The target is the MmcQ/YjbR family DNA-binding protein from Rothia.

Target sequence: MPLSTSRDLYEAASAHALALPGAEIYRFTSRSEAEAARVSGKWFMVLAEKDGIQLVNLKAHPPDVAAIIETHPAARPAWHMNKTHWYTLTNGPDLPAELLCELITESYLTVVEAMPKAKRPPSWQTITENLTPGIR

Starting minibinder: SEEARRELAGLLEFIIFAVIEAKDPDLPEILRQGRRLRDSPDASAEEGERFAEALEVFLKRHNYPSVEDIIAGLRRRLEAWYASQ

All structures and binding effects here are a model's predictions, presumably reasonable but not measured.

## Design 1: N63I

Is the N63I variant a stronger or weaker binder than the starting template? Weaker, by prediction. In a binder loop, Asn63 rests against target Lys83, pairs backbones with it and hydrogen-bonds to target Thr84. Isoleucine leaves no reliable pose, perhaps because its branched side chain distorts the loop. Asn63 stays.

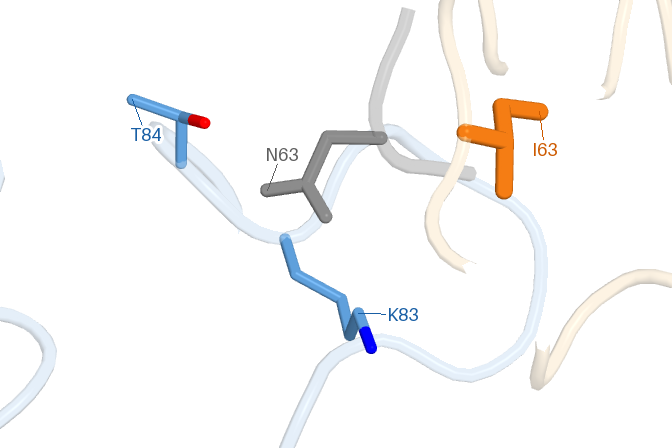
N63I overlaid on the template's pose, with the old side chain gray, the new one orange and target Lys83 and Thr84 blue. In every panel, a dashed line is a polar contact in that particular model; some don't hold up in repeat predictions, and the text doesn't count them.

## Design 2: P65G+I70L

Which way does P65G+I70L shift affinity? Sharply upward, the model predicts. The binder's loop residue Pro65 lies against target Trp79 and Lys83, whereas Gly65 makes backbone hydrogen bonds with target His80 and Met81, plausibly helped by the amide hydrogen that proline lacks. In helix 4, Leu70 reaches target His80, where Ile70 has no lasting contact.

Binder His62 and Asp69 gain hydrogen bonds to target Asn82 and His80 respectively, while binder Glu21 loses one to target Trp43. Neither substitution can be credited alone, and both enter the template.

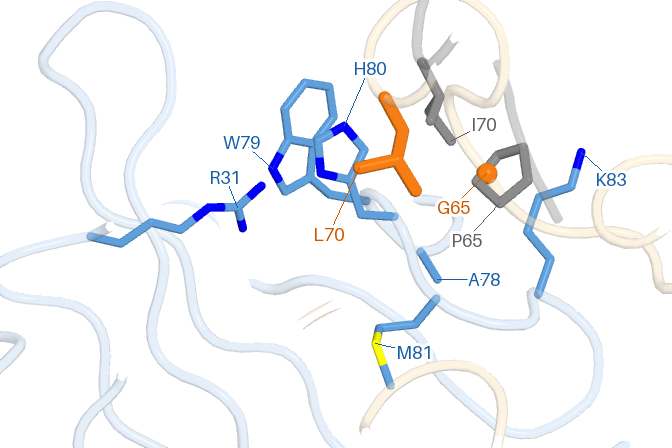
P65G+I70L with target Trp79, His80, Met81 and Lys83.

## Design 3: S66L+D69L

Would binding suffer with S66L+D69L? Yes, predicted binding suffers greatly. The binder's loop Ser66 and helix 4 Asp69 both touch target Trp79, and the aspartate hydrogen-bonds to target His80. With two leucines the binder cannot be placed reliably, suggesting that at least one position needs polarity. Neither is kept.

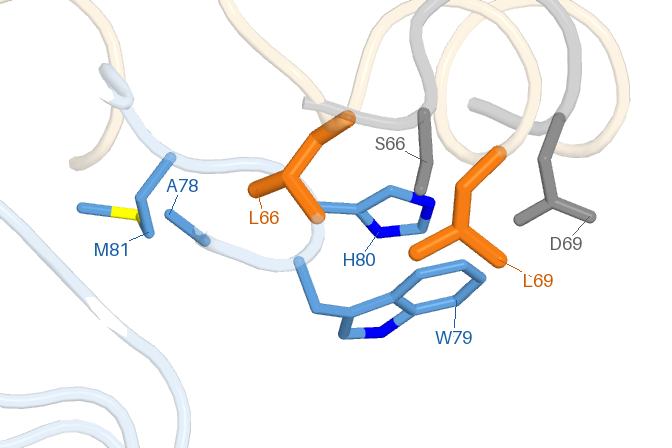
S66L+D69L overlaid on the template's pose, near target Trp79 and His80.

## Design 4: V57A

Does V57A hurt binding? No, computed binding is essentially unchanged. Neither side chain at this helix 3 position steadily touches the target, which may explain the tolerance. Binder Glu21 gains contact with target Trp43 to no evident benefit, and the template retains Val57.

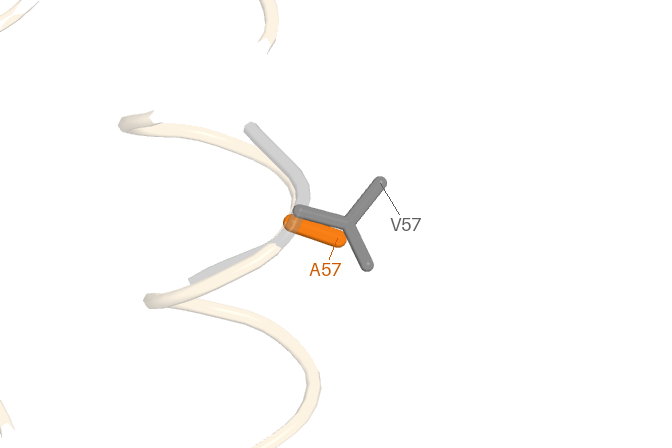
V57A, with no target residue close enough to draw.

## Design 5: D69L

Is D69L alone stronger or weaker than the template? It is predicted to be weaker. Binder Leu69 still touches target Trp79 but cannot hydrogen-bond to target His80, the likely cost. The steeper fall in design 3 suggests that S66L adds harm there. Asp69 stays.

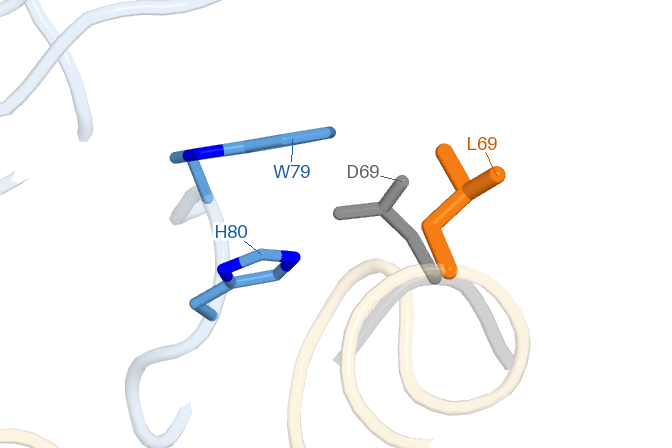
D69L beside target Trp79 and His80.

## Design 6: F17G

In which direction does F17G move affinity? Predicted affinity rises. On binder helix 1, Phe17 nestles against target Phe28, Ala36, Trp43 and Val46, while glycine only grazes that tryptophan. Losing these contacts does not explain the gain, though less bulk may let neighbouring residues settle better. Gly17 joins the template.

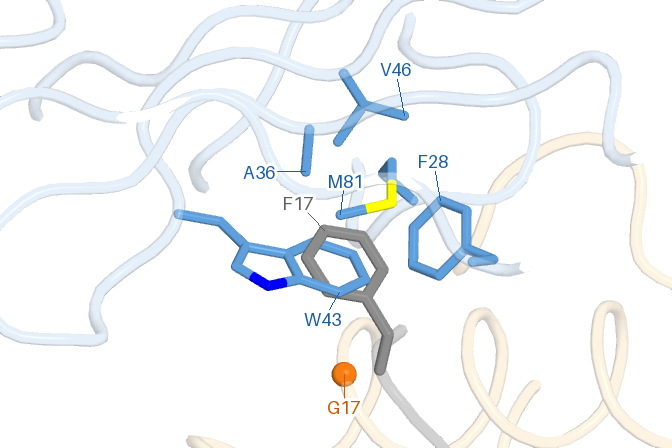
F17G facing target Phe28, Ala36, Trp43, Val46 and Met81.

## Design 7: N63Q

If N63Q were made, would binding suffer? Yes, severely in the model. Binder Asn63 has side-chain packing and a backbone hydrogen bond with target Lys83. Glutamine keeps the amide but adds a carbon, and no dependable pose emerges, so length seems to matter. The template is unchanged.

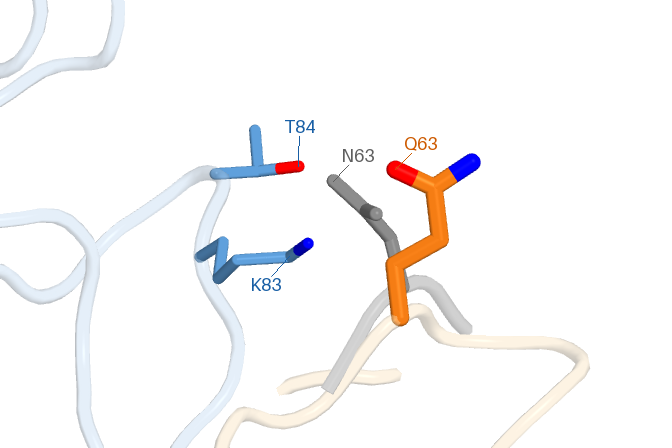
N63Q overlaid on the template's pose, near target Lys83 and Thr84.

## Design 8: E13M

Does E13M harm binding? Yes, the expected loss is large. On binder helix 1, Glu13 lies against target Tyr26 and Phe28 and hydrogen-bonds to the tyrosine. Methionine is a poor partner for that bond, which may be why the pose becomes uncertain. Glu13 stays.

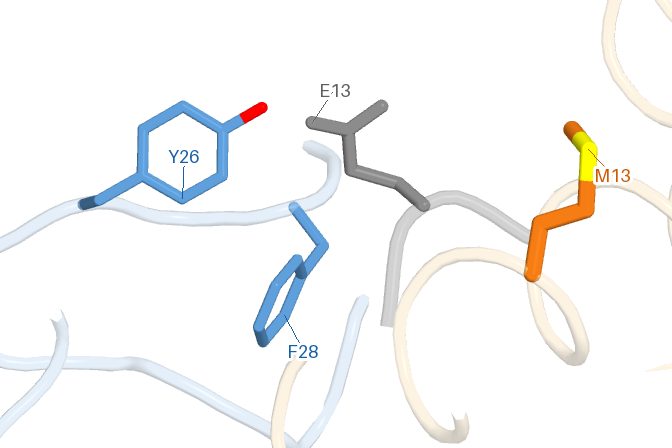
E13M overlaid on the template's pose, near target Tyr26 and Phe28.

## Design 9: A18E

Does A18E make a stronger or weaker binder? A far weaker one, by prediction. Ala18 on binder helix 1 touches target Met81. Glutamate keeps that contact and adds packing and a hydrogen bond with target Trp86, but binder Phe14 loses target His80. Crowding or burying a charge probably outweighs the new bond, and Ala18 remains.

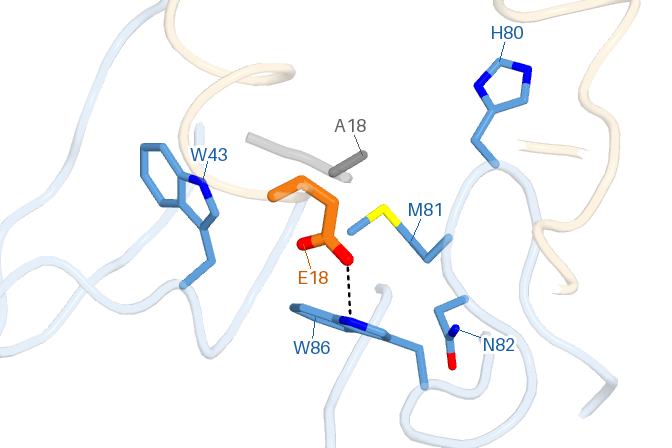
A18E among target Trp43, His80, Met81 and Trp86.

## Design 10: N63E

Which way does N63E push affinity? Steeply downward in the model. The binder loop's hold on target Lys83 gives way to an unresolved pose. Glutamate shares glutamine's length and adds a charge, again suggesting a need for asparagine's particular shape. It is not kept.

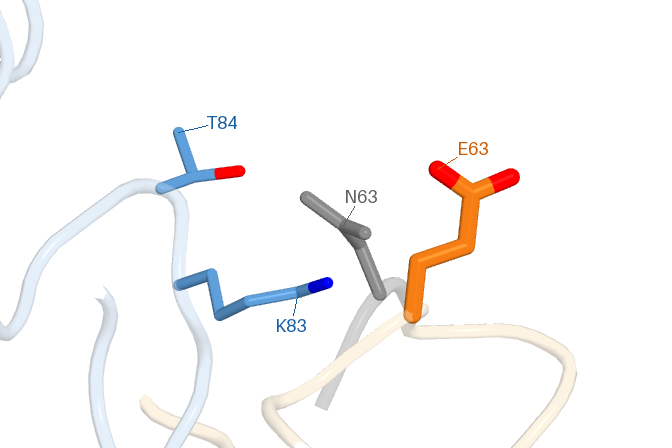
N63E overlaid on the template's pose, near target Lys83 and Thr84.

## Design 11: L11Y

Would binding suffer with L11Y? No, it is predicted to improve. Leu11 on binder helix 1 has no persistent target contact, whereas tyrosine reaches target Ser30. Binder Phe14 also gains target Glu33, and binder Ser66 contacts target Trp79. A ring with a polar tip may suit this polar target loop, and Tyr11 enters the template.

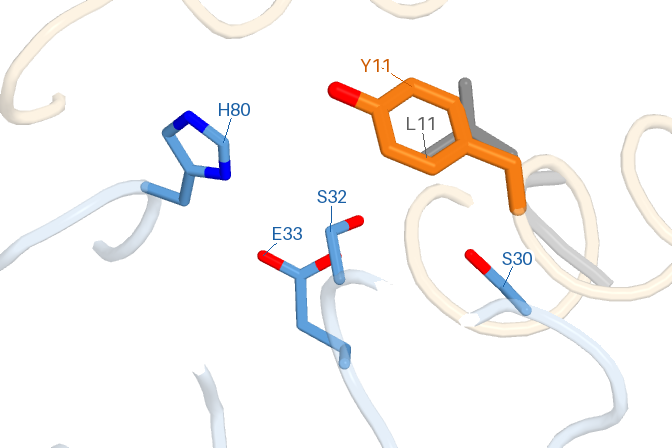
L11Y with target Ser30, Ser32, Glu33 and His80.

## Design 12: E13L

Does E13L hurt binding? Yes, computed binding falls sharply. Leucine preserves the packing against target Tyr26 and Phe28 but loses the hydrogen bond to the tyrosine. Binder Gly10 and Phe14 also lose their links to target Thr29 and Glu33 respectively. Together with E13M, this suggests that hydrophobic contact is insufficient here. Glu13 stays.

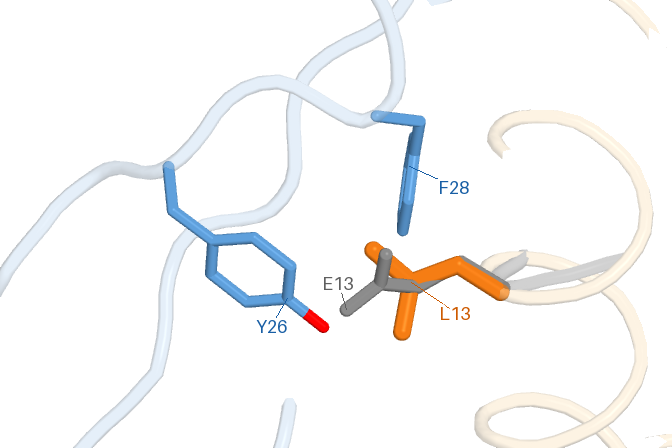
E13L beside target Tyr26 and Phe28.

## Design 13: R6L

Is the R6L variant stronger or weaker? Neither, as it is predicted to be about level with the template. Arg6, early in binder helix 1, has a backbone hydrogen bond with target Thr29, which leucine merely brushes. That bond appears dispensable, but the template keeps Arg6.

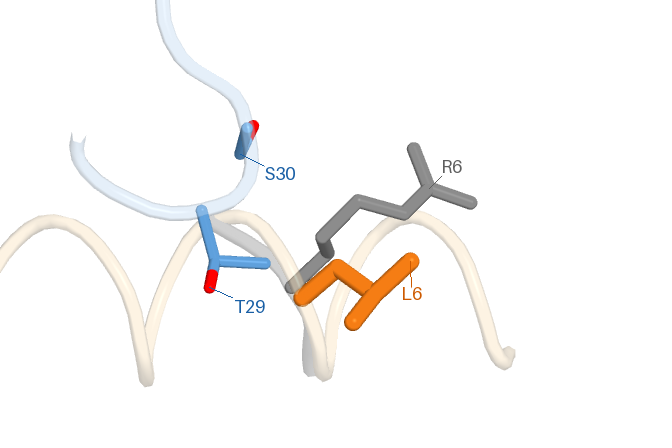
R6L near target Thr29 and Ser30.

## Design 14: N63L+D69S

In which direction does N63L+D69S shift affinity? Expected affinity drops a long way. Binder Asn63 engages target Lys83 and Thr84, and binder Asp69 engages target Trp79 and His80. The variant has no trustworthy pose. Leucine lacks the amide and serine may be too short, but their effects cannot be separated. Neither is carried forward.

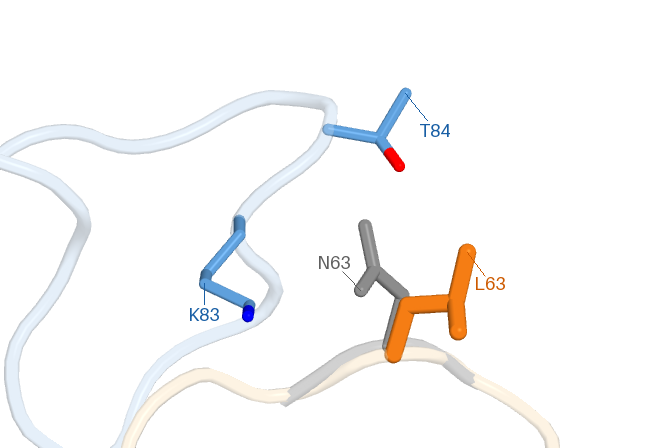
N63L overlaid on the template's pose, near target Lys83 and Thr84.

## Design 15: G10N+Y11D

If G10N+Y11D were made, would binding suffer? Yes, heavily, according to the prediction. On binder helix 1, Asn10 trades glycine's backbone hydrogen bond with target Thr29 for packing and a hydrogen bond with target Phe28. Binder Asp11 loses tyrosine's contact with target Ser30.

Binder Phe14 also parts from target Glu33, and binder Asn63 loses its bond to target Thr84. The binder may sit differently, though either substitution could be responsible. The template stands.

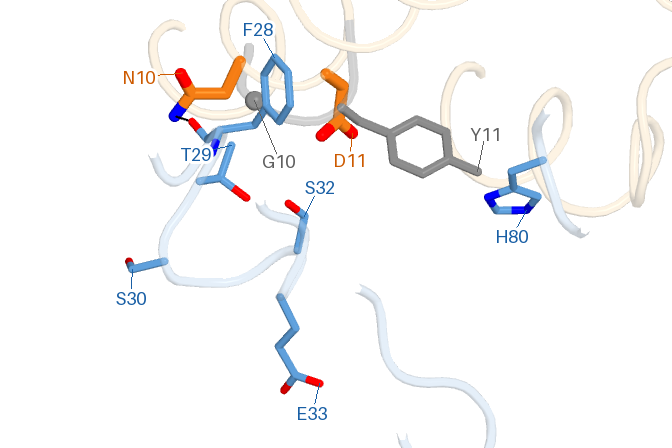
G10N+Y11D with target Phe28, Thr29, Ser30 and Glu33.

## Design 16: G17M

Does G17M harm binding? Yes, modelled binding weakens. Where glycine only skims target Trp43, methionine contacts target Phe28, Trp43, Val46 and Met81. Binder Glu21 gains a hydrogen bond to target Trp43 but loses its salt bridge to target Lys42, while binder Gly10 and Phe14 lose their links to target Thr29 and Trp43 respectively. As with phenylalanine, bulk here may compromise the surrounding fit. Gly17 stays.

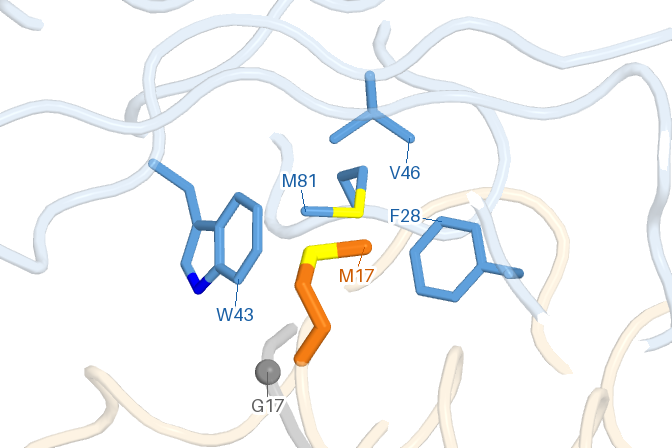
G17M facing target Phe28, Trp43, Val46 and Met81.

## What the target wants

Design 11, carrying L11Y+F17G+P65G+I70L, ranks best and is predicted to bind far better than the start.

Its sequence: SEEARRELAGYLEFIIGAVIEAKDPDLPEILRQGRRLRDSPDASAEEGERFAEALEVFLKRHNYGSVEDLIAGLRRRLEAWYASQ

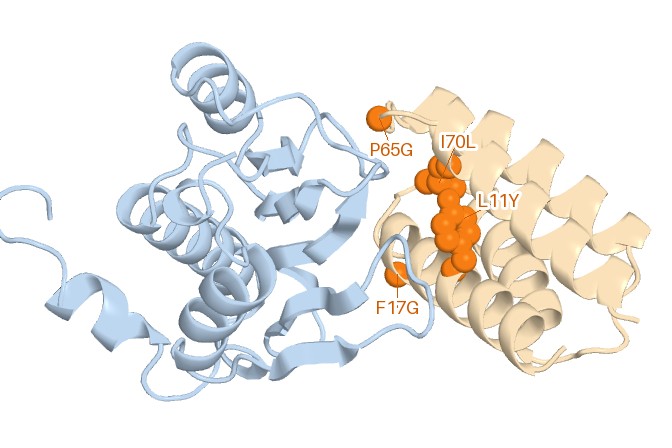
The final complex, with the target pale blue, the binder pale orange and the side chains that differ from the start as orange spheres.

On binder helix 1, the predictions favor a hydrogen-bonding glutamate at 13 for target Tyr26 and a tyrosine at 11 for target Ser30. Binder Phe14 supplies broad contact with target Phe28, Trp43, Val46 and Met81, with small residues preferred nearby at 17 and 18. Just beyond, binder Glu21 forms salt bridges with target Lys42 and Lys59.

Along the target loop from Trp79 to Thr84, the predictions favor binder Asn63, a hydrogen-bonding Asp69, and the pairing of flexible Gly65 with hydrophobic Leu70.

They disfavor replacing binder Asn63, putting hydrophobic residues at 13 or 69, adding bulk at 17 or glutamate at 18, and making G10N+Y11D. Extra contacts at one position can accompany weaker predicted binding when neighbours lose theirs.